The target is a DUF739 family protein, and the sequence used here may represent just one domain of it. Its binding site combines helices and loops, offering hydrophobic side chains alongside polar side chains and backbone groups that can form hydrogen bonds.

Here is the target: MGFDYAKLKGRITEIYGSQSEFAKAMELSERSISLKLNGRVPFSQPEISRALALLNLDVTQASDYFFALKVQ

And here is our starting point, a 74-residue minibinder: NPYEPLTEEQKAGVRALAILAAREVKQAIEAIPAGEKKRRRKLQRFFIKQMRYLFARNKQATEILEEVIEEFFG

Folding the sequences together gives this model.
């Protein structure tokens, strides 16, 4: 059970072109971003807030990007 | 600093995020058949644990999260 980041990954590509460029904007390592997007390490609330701003999303859109659950 | 006071704007943002997250998981729980009480409880416990982890870096943010959890799952 975990969060489904497929839509977040798509938005990152749309706005930044790559996870590497997004990692630079987030001021996190590429490995940290990869681990978070693969569900190995959780995003924190400040990281979610920063990501929304960097991806030009408001908080009302957060659920589709960060809280979409992988239902089995 | 976990004790750093949040501005009113920051508190509003924290609350909005917590409400959206709680609403999302509540909808997911309701998609599980009502007779599957153990699955529903497991998903709720998983979500609450994850949210506590996400909000743990600031005491005021944690307090806001607990208010939202009580409202949605009390």

The binder meets the site with two helices and a loop. Each design is made from the current lead, the best variant so far, and compared with it. All the structures and binding effects we will discuss are predicted by computation, and none has been measured.

## Design 1: M51G

We begin in helix 2 with M51G, which is predicted to be deleterious. Methionine lies against the target's F3 and F67, and with glycine the binder has no reliable placement. Glycine removes the side chain and tends to loosen helices, so either effect could contribute. We keep the starting design.

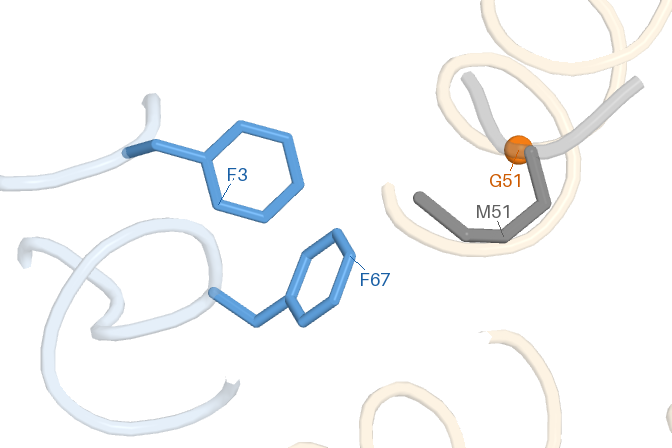
M51G beside target F3 and F67, with the old side chain in gray, the new residue in orange and target residues in blue. Only one of the repeated predictions is pictured each time, with dashes for its possible hydrogen bonds; the description keeps to bonds found in a majority of the models.

## Design 2: V14T+A28F+F46I

V14T+A28F+F46I scores below the start. In helix 1, V14 and A28 only graze target Q45 and L69 respectively, while F46 in helix 2 rests on target M1 and G2. The mutant's position on the target is uncertain, and we cannot single out a responsible mutation.

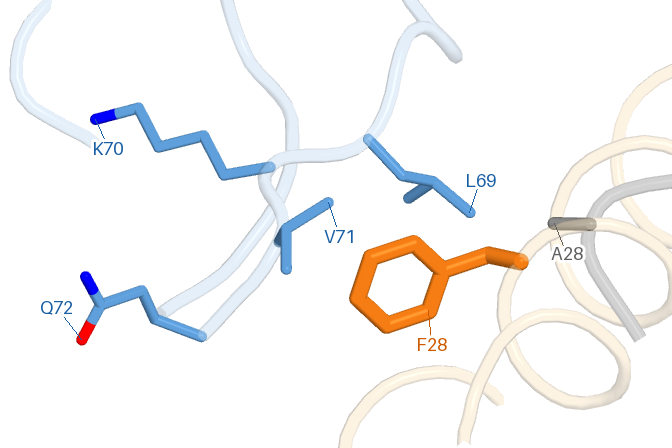
A28F with target L69, K70, V71 and Q72.

## Design 3: L17V+F46M+Y53W

With L17V+F46M+Y53W, the modelled interface deteriorates. L17, in helix 1, reaches target Q45, I48, V59 and F67. In helix 2, F46 covers the target's first two residues and Y53 meets its P42. No dependable complex emerges after the changes. Valine may be too short to replace leucine, but the other mutations could matter as much.

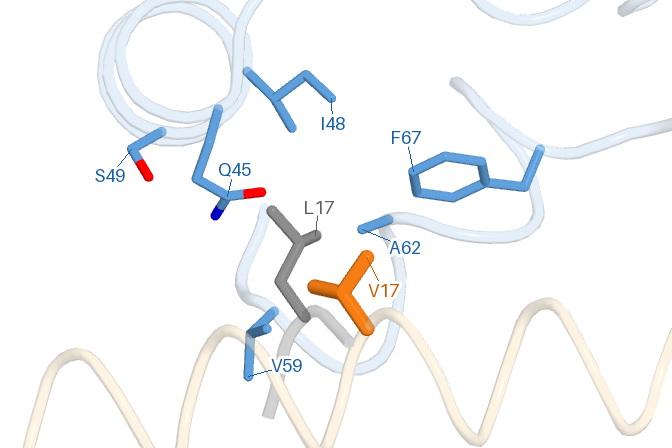
L17V among target Q45, I48, V59 and F67.

## Design 4: L20V

L20V, in helix 1, is predicted to be strongly beneficial and gives us a new lead. Leucine leans on target V59 and T60, whereas valine meets target S63 here and V59 in later models. Perhaps the helix settles more comfortably, although this small shift in contacts hardly explains so large a gain.

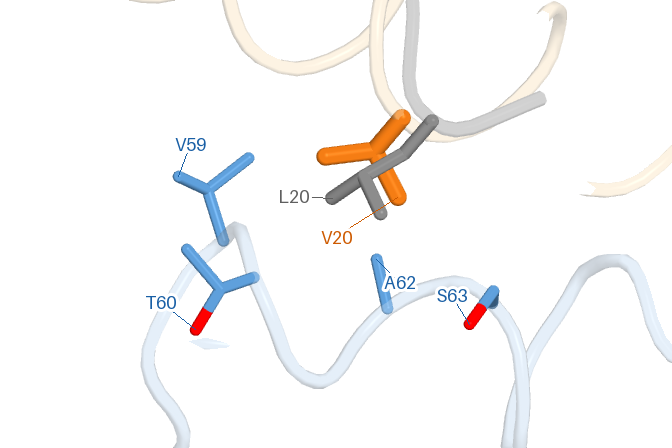
L20V facing target V59, T60, A62 and S63.

## Design 5: L17H

Next comes L17H, which scores far below the current lead. Leucine sits among the target's hydrophobic I48, V59 and F67, and the histidine variant cannot be placed with confidence. The likely difficulty is burying a polar ring where its nitrogens have few hydrogen-bond partners. Leucine stays.

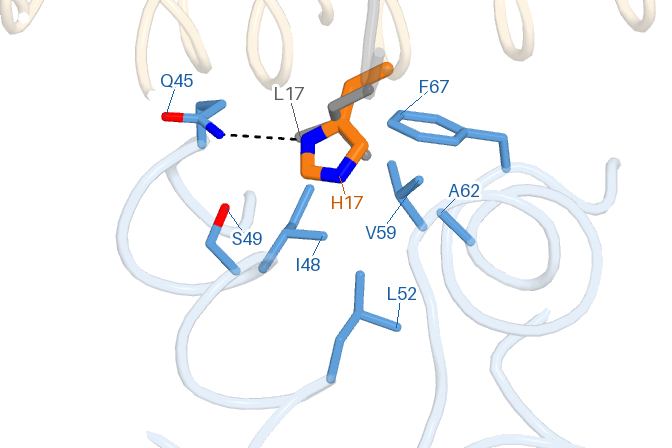
L17H with surrounding target residues, including I48, V59 and F67.

## Design 6: F55D

At the end of helix 2, F55D makes the modelled interface deteriorate. Phenylalanine lies against target Q45, while aspartate finds no lasting partner. The binder's M51, L54 and R57 also lose contact with target F67, I48 and S44, respectively. This suggests that the ring supports its neighbours in a way that a short, charged side chain cannot, and we retain it.

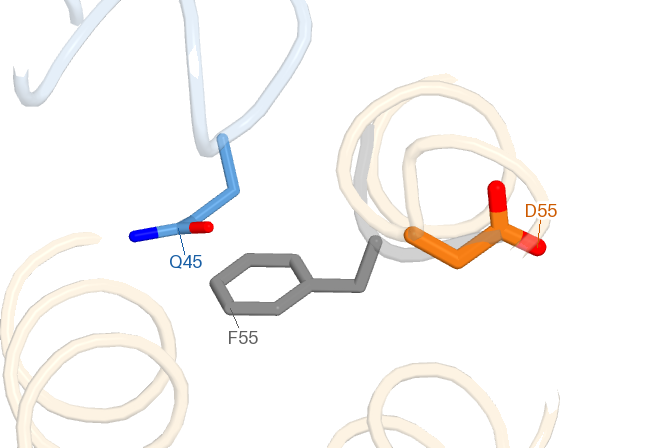
F55D next to target Q45.

## Design 7: R57Y

In the loop after helix 2, R57Y is predicted to be beneficial. Arginine touches target S44 and forms a salt bridge with target E47, but also sits near the target's positively charged K36. Tyrosine instead rests against target Q45 and P46 and hydrogen-bonds to Q45. These contacts, with relief from charge repulsion, plausibly outweigh the lost salt bridge. We carry Y57 forward.

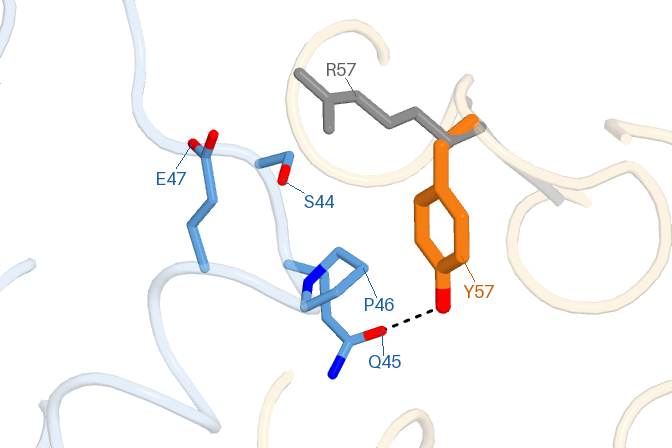
R57Y alongside target S44, Q45, P46 and E47.

## Design 8: V25F

Back in helix 1, we make V25F, and the modelled interface improves. Valine has no persistent contact with the target, whereas phenylalanine reaches its F3 and L69. The larger ring appears to bridge a gap to these hydrophobic loop residues. F25 joins the current lead.

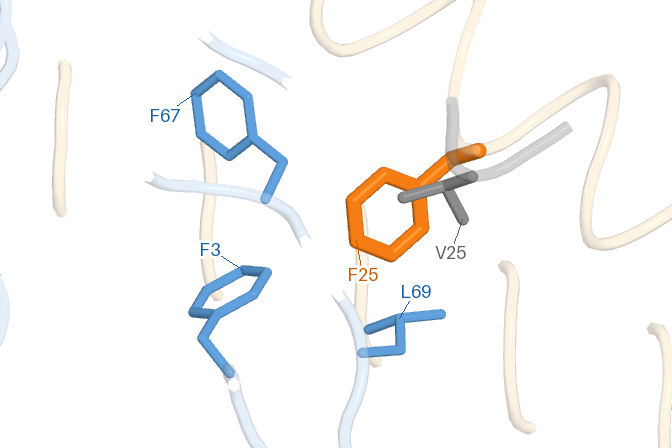
V25F with target F3, F67 and L69.

## Design 9: A16R+Y53F+F55L

A16R+Y53F+F55L scores below the current lead. Position 16, in helix 1, still meets target V59, and position 55 still meets target Q45, but F53 only brushes target P42. Elsewhere, binder F46 and L54 gain contacts with target L69 and Q45, while binder M51 and Y57 lose their packing against target F67 and Q45. Removing the ring at 55 may be costly, though this design does not isolate it.

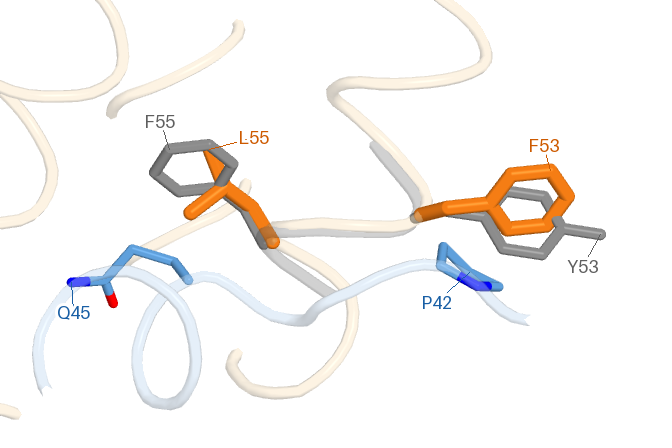
F55L and Y53F near target P42 and Q45.

## Design 10: A16V

A16V is predicted to be neutral. Both side chains touch target V59. Binder F46 picks up target L69 as binder V20 lets go of target V59, so the extra bulk seems merely to redistribute the packing. The current lead keeps alanine.

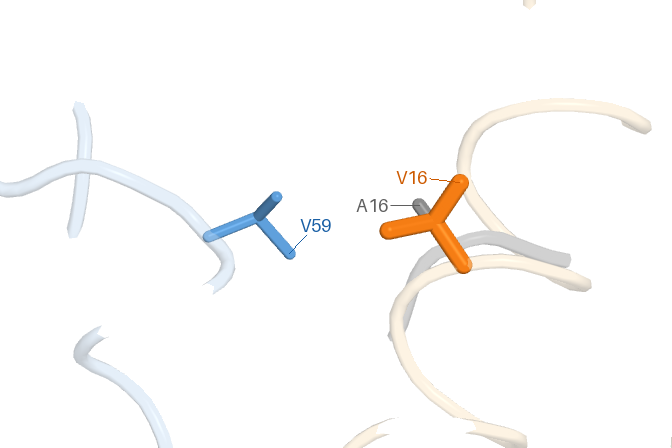
A16V opposite target V59.

## Design 11: Y53K

Now consider Y53K, which scores above the current lead and is carried forward. Tyrosine rests on target P42, while lysine makes only glancing contact in this model, and binder F46 gains target L69. Lysine may suit a position open to water, but the contacts do not settle the reason: the same F46 contact also appears in designs 9 and 10.

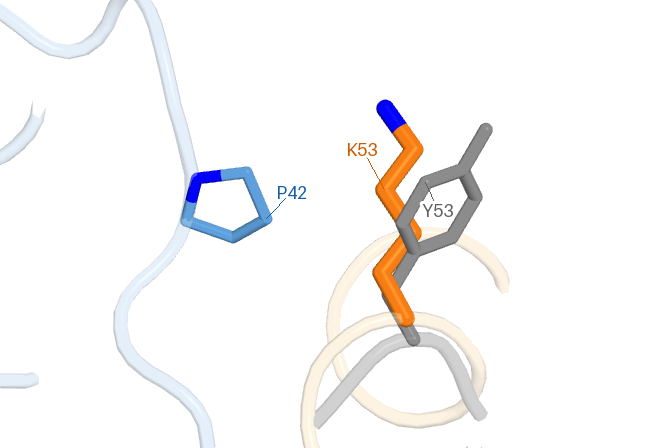
Y53K beside target P42.

## Design 12: E24R+R45K+Y57I

The combination E24R+R45K+Y57I is predicted to be deleterious. In helix 1, E24 simply touches target S63. Arginine adds a hydrogen bond to that residue's backbone, packing against target F67 and a salt bridge with target D64. Binder position 45, in helix 2, has no stable contact either way.

Isoleucine at 57, however, keeps only target P46, giving up the packing and hydrogen bond with target Q45. Binder F46 and L54 also lose target L69 and F43. These losses may outweigh arginine's gains, so a new salt bridge is no guarantee of a better design.

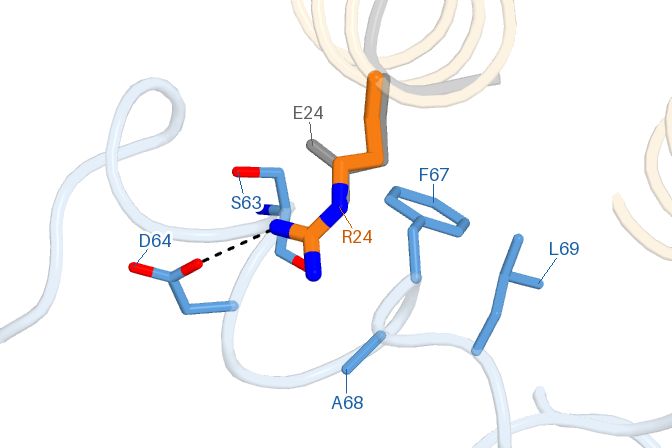
E24R with target residues including S63, D64 and F67.

## Design 13: L54F

With L54F, in helix 2, the design scores about level with the current lead. Leucine contacts target F43, I48 and F67. Phenylalanine keeps the latter two and exchanges F43 for target F3 and P42. The backbone-to-backbone hydrogen bond with target Q45 survives. There seems to be room for a ring but little advantage to it, so leucine stays.

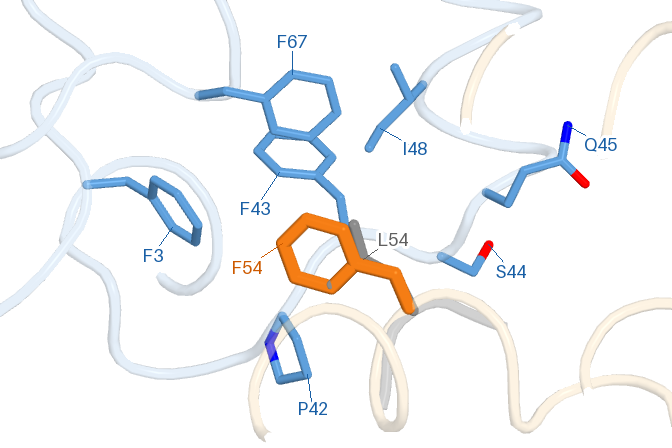
L54F amid target F3, P42, F43, Q45, I48 and F67.

## Design 14: E24N+F47T+L54M

The mutations here are E24N+F47T+L54M, and the modelled interface improves. N24 stays against target S63 and adds a hydrogen bond to the backbone of target F67, a natural role for an amide. In helix 2, T47 meets target L69, where F47 had no consistent partner. Flexible M54 trades target F43 for F3 while preserving leucine's other contacts.

Binder F25 also gains target F67, although binder V14, F46 and M51 lose target Q45, F3 and F67, respectively. All three mutations go forward, and the credit belongs to the set.

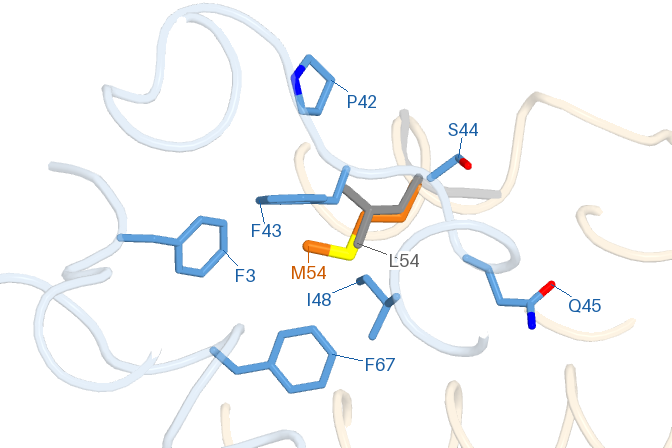
L54M among target F3, F43, Q45, I48 and F67.

## Design 15: L17F+A21L+F55R

L17F+A21L+F55R is predicted to be strongly deleterious. In the current lead, L17 and A21 in helix 1 both contact target F67, and F55 lies on target Q45. The mutant yields no trustworthy binding arrangement. Enlarging two neighbouring side chains may crowd the interface, and replacing the ring at 55 with a charged group may add to the cost.

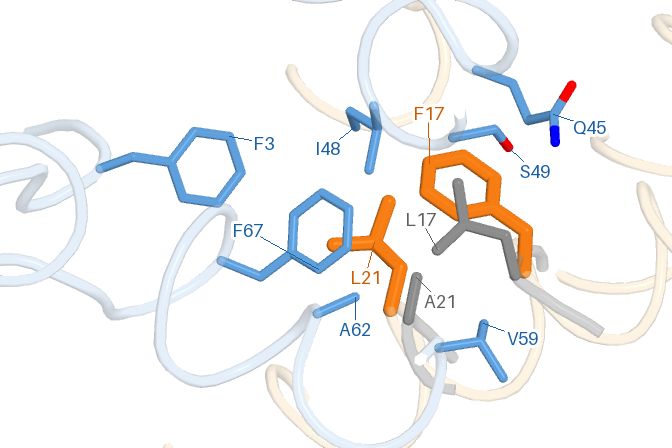
L17F and A21L with target residues including I48, V59 and F67.

## Design 16: A16T+L17Y+F55Y

Under A16T+L17Y+F55Y, the modelled interface deteriorates. T16 and Y55 keep their respective target partners, V59 and Q45. Y17 reaches target S49 and L52 but gives up F67, while binder V20 and Y57 lose their packing against target V59 and Q45. A longer, more polar residue at 17 may displace its neighbours, though the other mutations could contribute. We keep none of them.

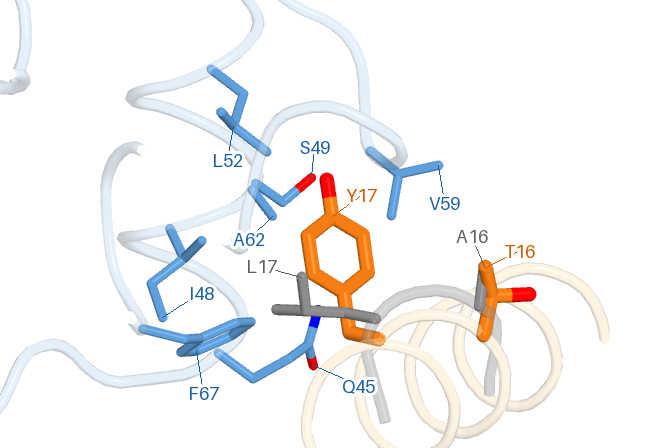
L17Y and A16T near target I48, S49, L52, V59 and F67.

## Design 17: V20R

V20R is predicted to be neutral, so valine remains. Valine touches target V59, and arginine touches both V59 and T60, presumably through the hydrocarbon part of its side chain. Notice that these are the original leucine's partners. Neither small size nor avoiding target T60 can therefore fully explain design 4.

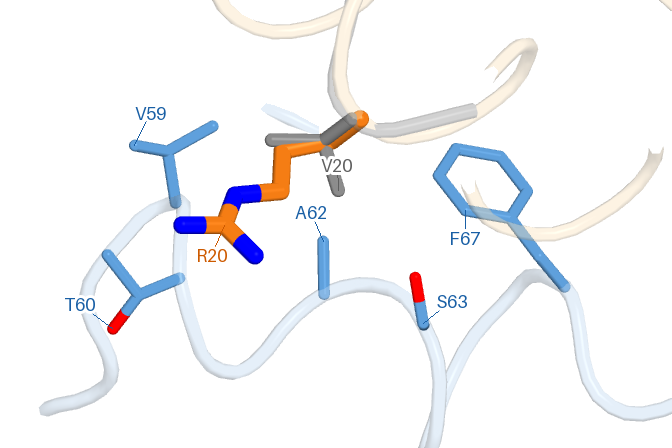
V20R facing target V59, T60 and S63.

## Design 18: F55W

F55W scores about the same as the current lead and is not adopted. Either ring lies against target Q45. Binder M54 gains target S44, while binder L17 loses target Q45. Tryptophan apparently supplies a comparable flat surface, with no net benefit from its size.

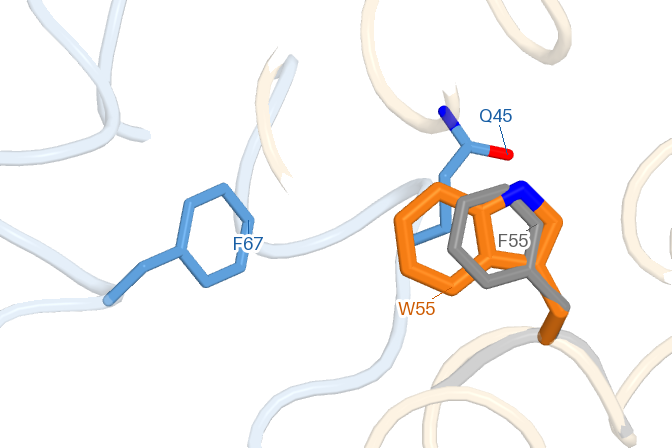
F55W with target Q45 and F67.

## What this target wants

The best overall is design 14, which scores far above the start and has a confidently predicted interface. It carries L20V+E24N+V25F+F47T+Y53K+L54M+R57Y.

Here is its sequence: NPYEPLTEEQKAGVRALAIVAARNFKQAIEAIPAGEKKRRRKLQRFTIKQMRKMFAYNKQATEILEEVIEEFFG

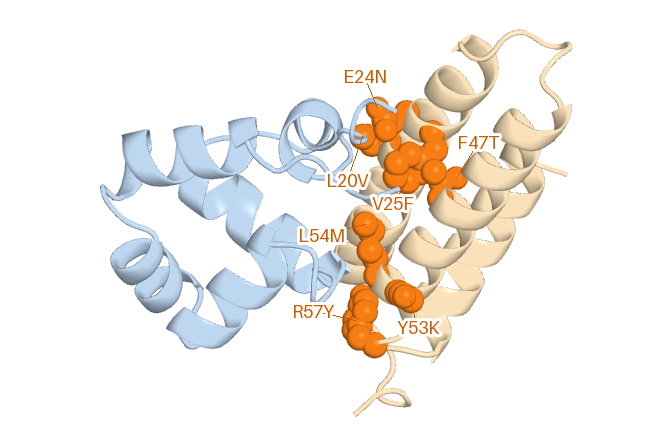
The whole final complex, with the target in pale blue, the binder in pale orange and side chains that differ from the start as orange spheres.

The predictions favor hydrophobic coverage of the target's F3, I48, V59, F67 and L69. On binder helix 1, that means leucine at 17, phenylalanine at 25 and probably a small residue at 21. Alanine suffices at 16, and valine or arginine is preferred to leucine at 20. On helix 2, they favor keeping methionine at 51, a sizeable hydrophobic residue at 54, and phenylalanine or tryptophan at 55, with F46 covering the target's N-terminus.

Around that core, the models prefer binder tyrosine at 57, where it both packs against and hydrogen-bonds to target Q45, and lysine over tyrosine at 53. Binder N24 and T47 are supported only as a set with M54. The changes to avoid, on these predictions, are glycine at 51, aspartate at 55 and histidine at 17, with further caution about any replacement of the binder's L17, since every design that alters it scores lower.